# Fitting a Nanobody to a Phage Helix-Turn-Helix Protein

The target is a helix-turn-helix domain containing protein from an uncultured Caudovirales phage.

Target sequence: MLIKVRGVTYPSVKAAAEALEVKTDAIYSALNRGNMDTVGMGKSQPRPVDLDGVVFPSIRSASLALGFGRTYLSKVLSRESAHGLKKVREAVEVYKEKNKCTT

Starting nanobody: QVQLVESGGGLVQPRGSLRLSCAASGFTSSIYAMSWYRQAPGKEREMVSTIWSRRGTINYSDSVKGRFTISRDNAKNTVYLHMNSLKPEDTAVYYCNAVTNYAWPWGQGTQVTVSS

Backbone model:
Amino acid sequence: MLIKVRGVTYPSVKAAAEALEVKTDAIYSALNRGNMDTVGMGKSQPRPVDLDGVVFPSIRSASLALGFGRTYLSKVLSRESAHGLKKVREAVEVYKEKNKCTT
Amino acid sequence: QVQLVESGGGLVQPRGSLRLSCAASGFTSSIYAMSWYRQAPGKEREMVSTIWSRRGTINYSDSVKGRFTISRDNAKNTVYLHMNSLKPEDTAVYYCNAVTNYAWPWGQGTQVTVSS
């Protein structure tokens, strides 16, 4: 079974797991989820986030730029806060209006 | 990248029923919630219903409670909106939205029209 991760093809699940330094369960879980892009990237690395068309360097920077605390956005998501999500979306719209005058 | 495709919109009589589908492709494991929003002409886009992934929490707007039901098929990565007892004021473009830790993509929208 060929396993492709971030443009690299591995001859087996075992070979992919060894190369990426994960257990084979992580490969099977990623296959089941349909996304191999993050397999073996367990270190704490910021990723860009795209919130309703506005791109921020990380979820923490988005939270701060939108006028919340550093962890607010991540906690809204982890706590499944419908109220928090509404507030974040409103803040994104305000952010868009502030930045709309550039082309 | 996650792409969302809505289907199931159309013209329906008052008190009729309709089922909308939203299929997610390019899926990531980090979808926290999937939502239906709607926007009628001249109005702001409003939340209709949200289904959260971890606990399966479901939210409805007051205007649709008791008439609309949201559900999710995790195997197909598809969310449904069952709309019953439809009214002319439900006429709008219905948008699917996903909340992930990387992006909050929107679908293209599907038109629902309830004849008066």

Structures and binding effects alike were computed with a model, not measured. Residues are numbered sequentially along each chain as shown.

## The tips of CDR2 and CDR3

The first design carried R54->K/N101->R, and its predicted affinity was higher than the start's. In CDR2, R54 had used its side chain to hydrogen-bond the backbone of the target's S78. K54 lost that bond but rested on the target's E80, and its own backbone kept a hydrogen bond to E80. In CDR3, N101 had only come near the target's V49, whereas R101 packed against the target's I59. The longer side chain at 101 probably helped, though the two mutations were not separated. Both were carried forward.

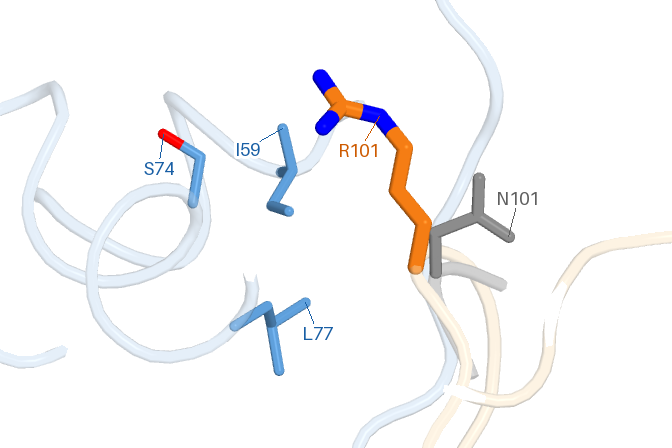
N101->R beside target residues I59, S74 and L77, with the old side chain in gray, the new one in orange and the target in blue. These views use one predicted model apiece and draw its polar contacts as dashes; the discussion ignores those that don't recur across predictions.

Next came N97->D/Y102->W/A103->K, all in CDR3. Predicted affinity was lower, so the working design stayed as it was. D97 exchanged a hydrogen bond to the target's R89 for a salt bridge. W102 still packed against the target's R47, added V49, and kept the backbone-to-backbone hydrogen bond with D50. K103 now rested on D50, which A103 had only approached. On paper these contacts look at least as good as before, so they do not explain the drop.

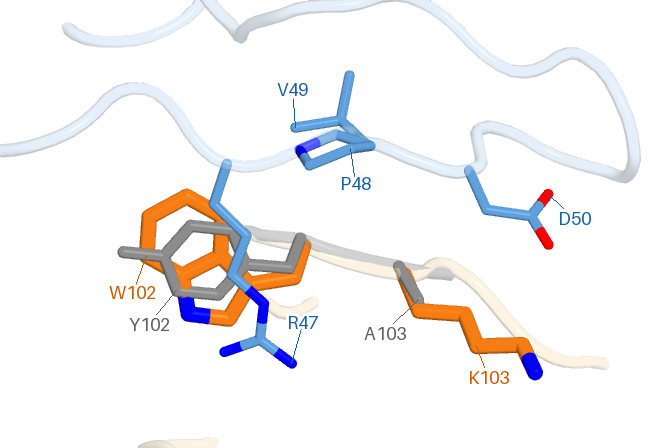
Y102->W and A103->K beside target residues R47, P48, V49 and D50.

## CDR1 and the helix around L77

The design with Y32->H/W52->F/R101->W also had lower predicted affinity and was set aside. In CDR1, Y32 had packed against the target's L77, but H32 made only a loose contact there. F52, in CDR2, still covered the target's E80, S81, A82 and L85. W101 reached I59, S74 and L77, and the binder's N59 picked up A82. More contact did not bring a better prediction. One possible reason is that histidine, being more polar, suited the greasy L77 less well.

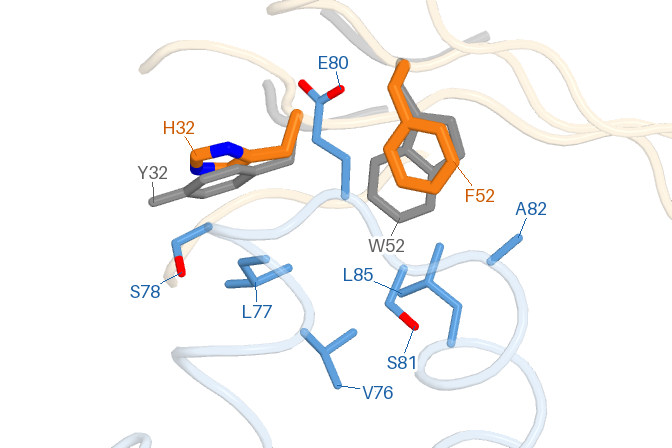
W52->F and Y32->H beside target residues V76, L77, S78, E80, S81, A82 and L85.

With Y32->L/A103->Y, predicted affinity rose, and this became the working design. L32 kept the packing against the target's L77, while Y103 stayed only in loose contact with D50. Elsewhere, the binder's W104 gained packing against the target's D52. An aliphatic side chain facing a leucine is a natural match, which may favor L32, but the pair was tested together.

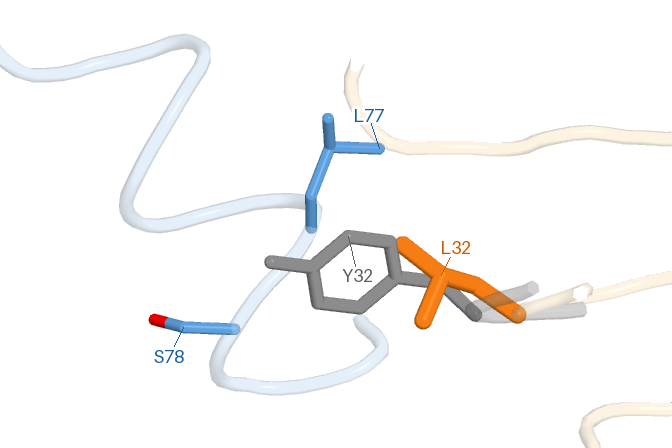
Y32->L beside target residues L77 and S78.

S35->Y/N97->D lowered predicted affinity, and neither mutation was kept. S35, at the end of CDR1, had only skirted the target's R89; Y35 packed against L85. D97 again replaced the hydrogen bond to R89 with a salt bridge. The binder's R45 formed a salt bridge with the target's D52, and Y102 reached V49, but W104 lost its packing against D52. The contacts give no clear reason for the drop.

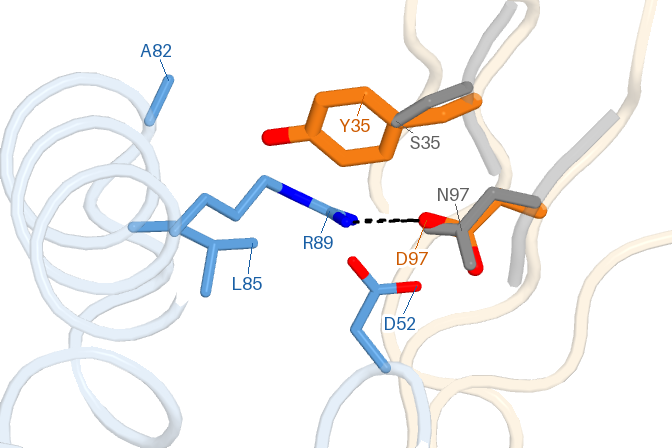
N97->D and S35->Y beside target residues D52, A82, L85 and R89.

## The center of CDR3

V99->Y/Y103->D came next, with lower predicted affinity and no change to the working design. V99 had lightly touched the target's L77, L85 and R89. Y99 packed against L85 and R89 and hydrogen-bonded R89. D103 stayed near the target's D50, and W104 gave up L85 for V92. Placing one acid near another is a plausible cost, since like charges repel.

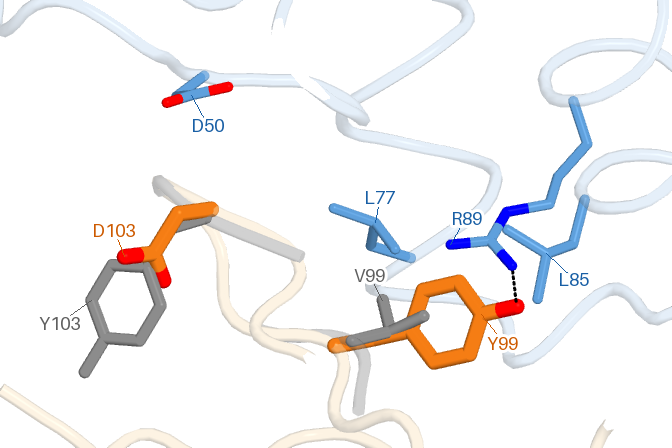
V99->Y and Y103->D beside target residues D50, L77, L85 and R89.

The pair S35->H/S53->D left predicted affinity about the same, and the working design was retained. H35 only grazed the target's L85 and R89, and D53, in CDR2, stayed in loose contact with E80, much as S53 had. Both positions touch the target lightly, which may be why these mutations mattered little.

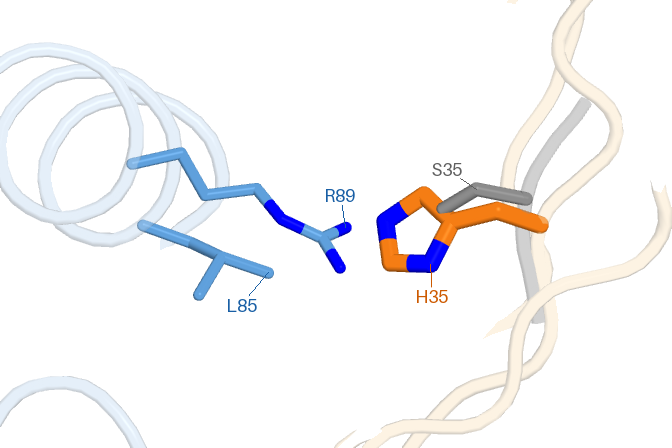
S35->H beside target residues L85 and R89.

In the design with L32->V/K54->R/W104->P, predicted affinity was far lower, and it was dropped. The model could not settle on a trustworthy arrangement of the complex, so no new contacts can be read. What was put at risk is clear: W104 had packed against the target's L51, D52, L73, L85, V88 and R89, with a backbone-to-backbone hydrogen bond to D50. Proline has no large aromatic surface to replace that, a likely contributor to the fall.

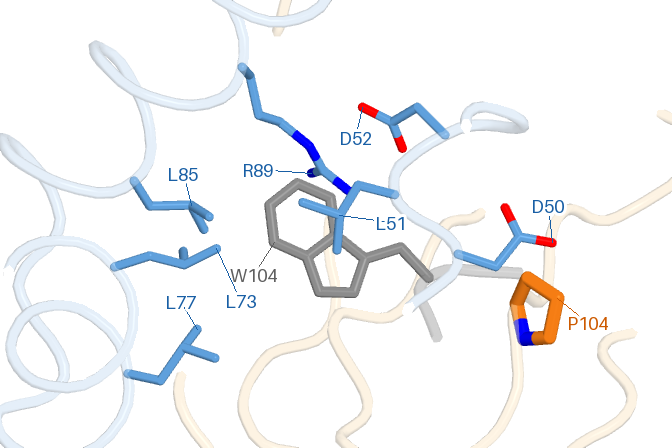
W104->P, laid onto the earlier design's pose, beside target residues D50, L51, D52, L73, L77, L85 and R89.

## The CDR2 face

W52->F/N59->D/Y102->E gave lower predicted affinity, so none of the three was adopted. F52 kept the target's E80, A82 and L85 but lost S81. D59 packed against A82 and formed a salt bridge with K86. E102 formed one with R47 while keeping its packing there and its backbone hydrogen bond to D50. Meanwhile, W104 lost its packing against D52 and R89. The new charge pairs may not have made up for that lost aromatic contact.

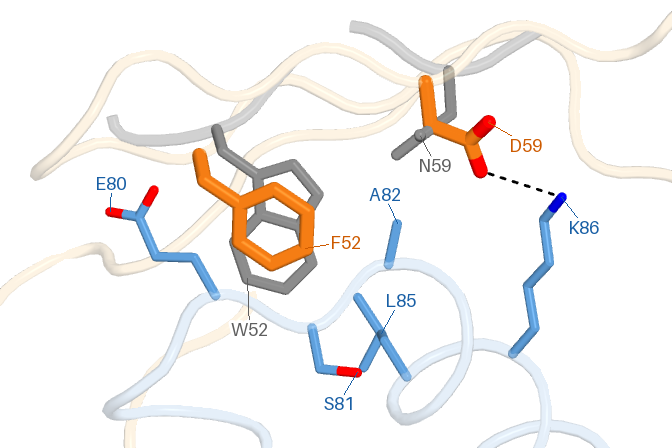
W52->F and N59->D beside target residues E80, S81, A82, L85 and K86.

L32->P/K54->L/R101->Q proved far lower in predicted affinity and was rejected. P32 only brushed the target's L77. L54 kept both its packing against E80 and its backbone hydrogen bond there, and Q101 still packed against I59. The binder's W52 and R55 gained contacts, to L77 and to S78 and E80 respectively, but W104 lost L85. Proline's smaller side chain probably filled the space by L77 poorly.

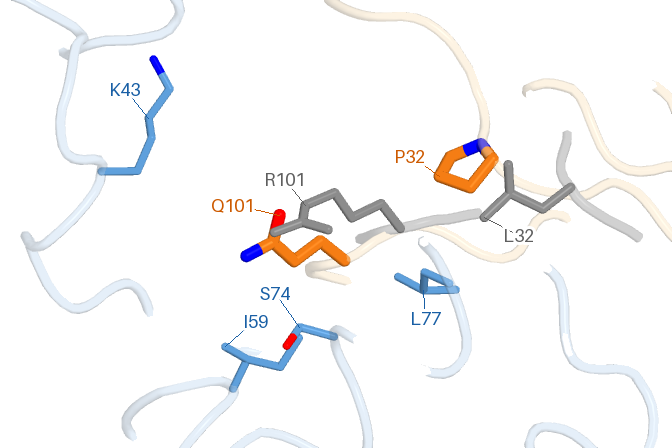
R101->Q and L32->P beside target residues K43, I59, S74 and L77.

For K54->I/N97->I, predicted affinity was lower, and the working design stood. I54 kept the backbone hydrogen bond to the target's E80 but no longer packed against it. I97 lost the hydrogen bond to R89 and merely sat nearby. R55 gained packing against E80, while W104 lost D52. Isoleucine's side chain cannot hydrogen-bond, so it is probably a poor partner for the charged R89.

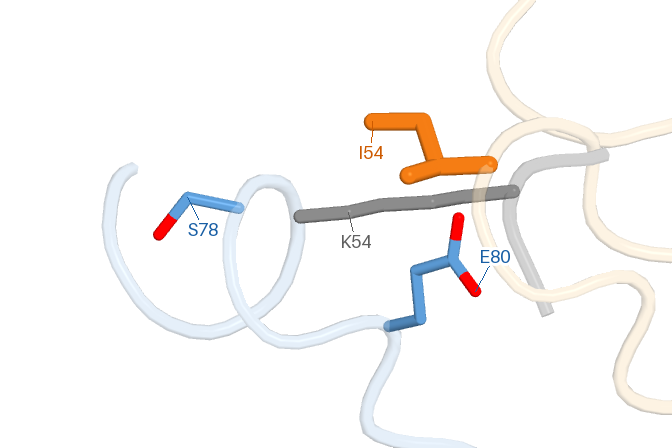
K54->I beside target residues S78 and E80.

W52->F/S53->I/Y102->H likewise had lower predicted affinity and went no further. F52 held on to E80, S81, A82 and L85 on the target, while I53 made no lasting contact. H102 kept R47 and the backbone hydrogen bond to D50, and added V49. W104 again exchanged L85 for V92. Phenylalanine offers less aromatic surface than tryptophan, which may have counted against it, though W52->F was never tried alone.

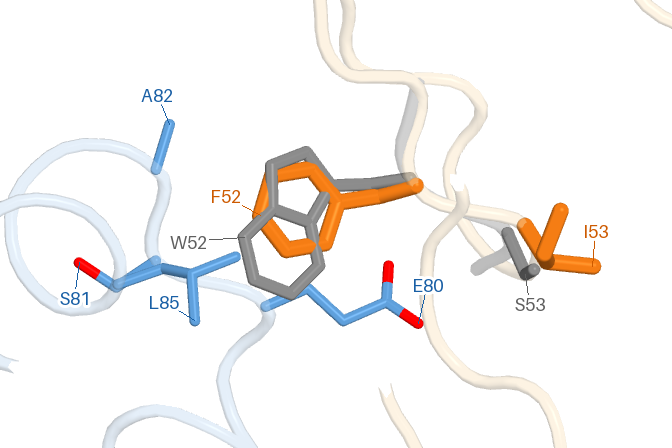
W52->F and S53->I, with the old binder laid onto the new pose, beside target residues E80, S81, A82 and L85.

R55->L/V99->L produced no real change in predicted affinity and was not carried forward. The side chain of R55 had hydrogen-bonded the backbones of the target's R79 and E80. L55 lost those bonds but packed against E80 and kept its own backbone hydrogen bond there. L99 packed against L85. The binder's T57 gained hydrogen bonds and packing at E80, while W52 lost S81 and K54 lost its packing against E80. Gains and losses may simply have balanced.

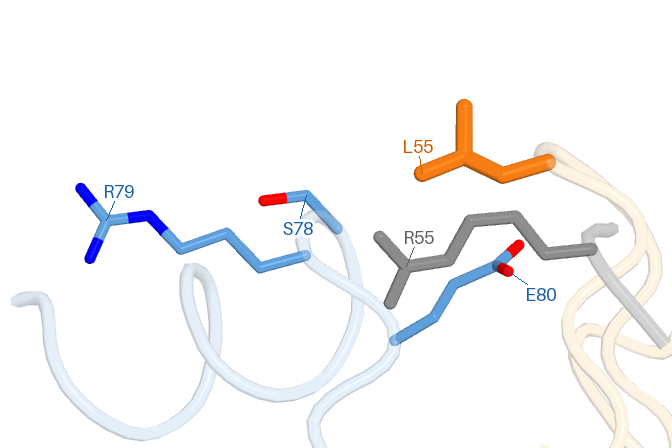
R55->L beside target residues S78, R79 and E80.

## Where CDR1 meets CDR3

L32->Y/R101->N brought back the starting residues at both positions, and predicted affinity was far lower than the working design's. Y32 still packed against the target's L77, and R55 gained packing against E80. N101, however, made only loose contacts with V49, I59 and L77. Asparagine is shorter than arginine, and the lost packing against I59 is a reasonable suspect.

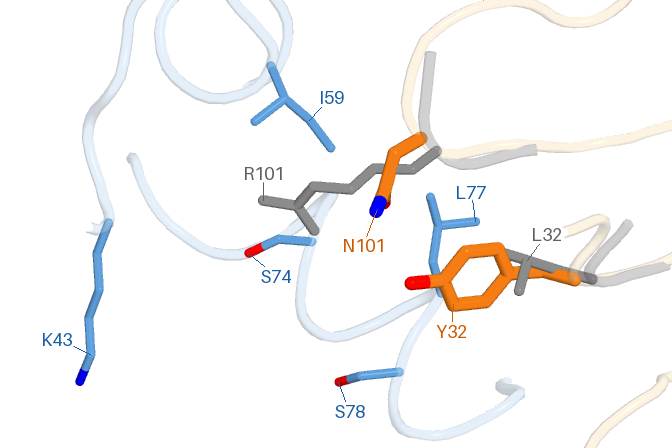
R101->N and L32->Y beside target residues K43, I59, S74, L77 and S78.

L32->P/W52->Q/R101->Y was also far lower in predicted affinity and was discarded. The whole binder shifted on the target. P32 only skimmed L77 and E80, and Q52 kept E80 but lost S81, A82 and L85. Y101 packed against I59, L77 and S78 and hydrogen-bonded the backbone of S78. S53, Y103 and W104 found new contacts, while R55 lost its backbone hydrogen bond to E80. Polar glutamine is probably a poor stand-in for tryptophan's broad aromatic surface.

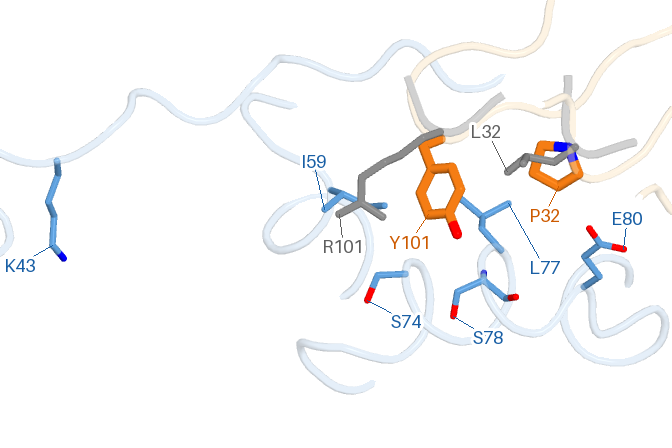
R101->Y and L32->P beside target residues K43, I59, S74, L77, S78 and E80.

T100->I/R101->N, two neighbors in CDR3, gave a far lower predicted affinity, leaving the working design in place. T100 had lightly touched the target's L77; I100 had no lasting contact. N101 again lost its packing against I59. T57, N59 and Y102 gained contacts, but W104 lost its backbone hydrogen bond to D50. This fits the idea that asparagine is too short at 101, without isolating it.

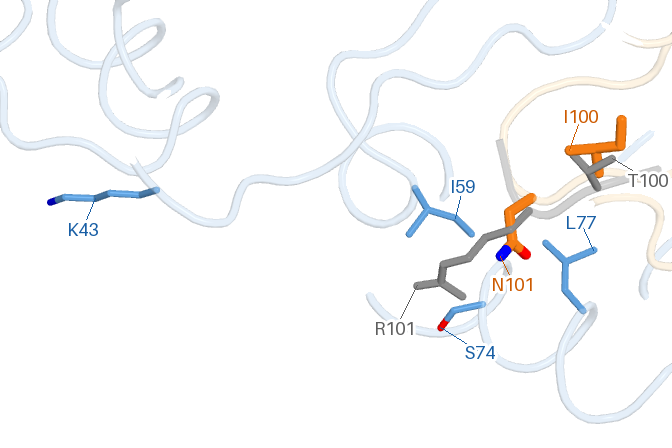
R101->N and T100->I beside target residues K43, I59, S74 and L77.

## The R47 corner

With R55->Y/N59->K/Y102->S, predicted affinity was again far lower, and the design was abandoned. Y55 kept its backbone hydrogen bond to the target's E80 and packed against it, and K59 packed against A82. S102 kept the backbone hydrogen bond to D50 but lost its packing against R47, and R101 lost I59. Serine is probably too small to cover R47 as an aromatic ring can.

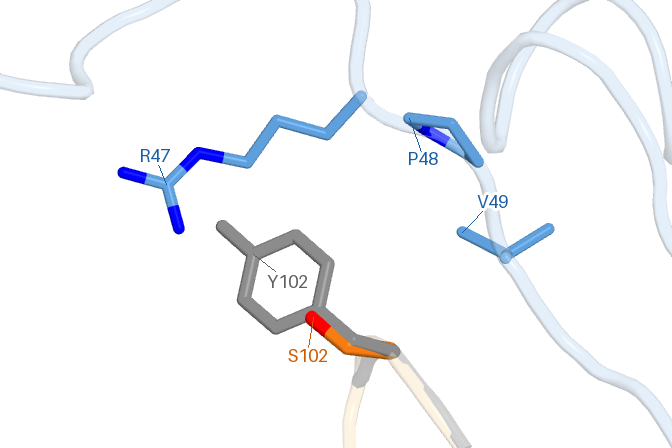
Y102->S beside target residues R47, P48 and V49.

S29->D/V99->I/Y102->F raised predicted affinity, and all three mutations entered the working design. S29, in CDR1, had made no lasting contact; D29 formed a salt bridge with the target's R47. I99 packed against L85, which V99 had only touched. F102 kept both its packing against R47 and its backbone hydrogen bond to D50, and W106 gained packing against R89. The opposite charges of D29 and R47 offer a plausible benefit, though the three were not separated.

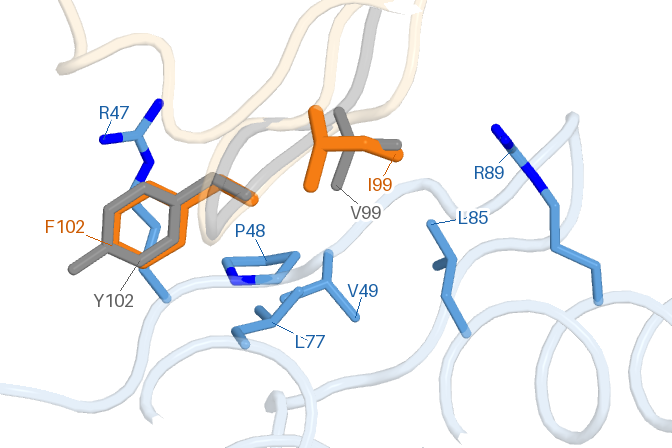
Y102->F and V99->I beside target residues R47, P48, V49, L77, L85 and R89.

That last design is the overall best, with a predicted affinity far higher than the start's.

Final nanobody: QVQLVESGGGLVQPRGSLRLSCAASGFTDSILAMSWYRQAPGKEREMVSTIWSKRGTINYSDSVKGRFTISRDNAKNTVYLHMNSLKPEDTAVYYCNAITRFYWPWGQGTQVTVSS

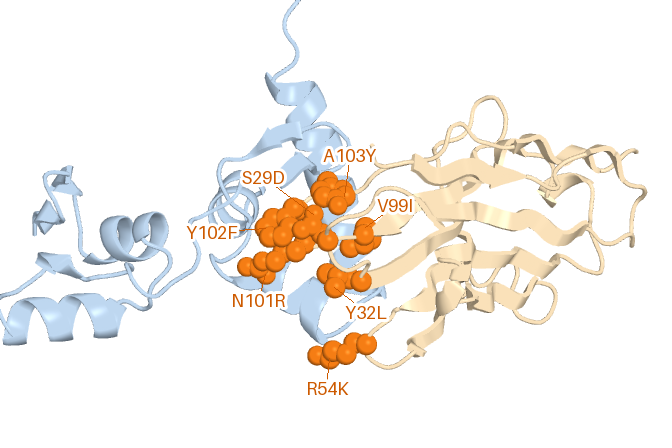
The whole final complex, with the target in pale blue, the binder in pale orange and the side chains that differ from the start as orange spheres.

## What this target wants from a binder

The predictions favor a broad aromatic anchor at binder position 104. There W104 spans the target's L51, D52, L73, L85, V88 and R89, and its backbone bonds D50. Proline there came with a collapse of the predicted complex, in a design with two other changes.

At 52, tryptophan is the safest choice over E80, S81 and L85. Every design with phenylalanine or glutamine there ranked lower, always alongside other mutations. At 32, leucine suits L77; histidine, valine, proline and a return to tyrosine all appeared in designs that fell.

At 101, arginine packing against I59 is favored. Asparagine deserves the most caution, having appeared in two designs that dropped far. Contact alone is no guarantee, since glutamine, tryptophan and tyrosine also reached I59 in lower-ranked designs.

At 102, the predictions favor an aromatic ring against R47, with phenylalanine in the best design. Yet tryptophan and histidine kept that packing in designs that ranked lower. An acid at 29 may add a useful charge pair with R47.

At 99, a medium-sized aliphatic side chain fits beside L85: isoleucine is in the best design, and leucine was tolerated. At 97, asparagine's hydrogen bond to R89 is worth keeping, as aspartate and isoleucine appeared only in designs that ranked lower.

Around E80, the backbone hydrogen bonds of K54 and R55 recur, and R55 can add a salt bridge. Leucine at 55 was tolerated, so that side chain may be less critical.

Above all, the predictions advise against trading aromatic or greasy packing for extra charge pairs, and against judging a mutation by its number of new contacts. Most mutations were tested in groups, so these preferences are best treated as starting points for single-mutation tests.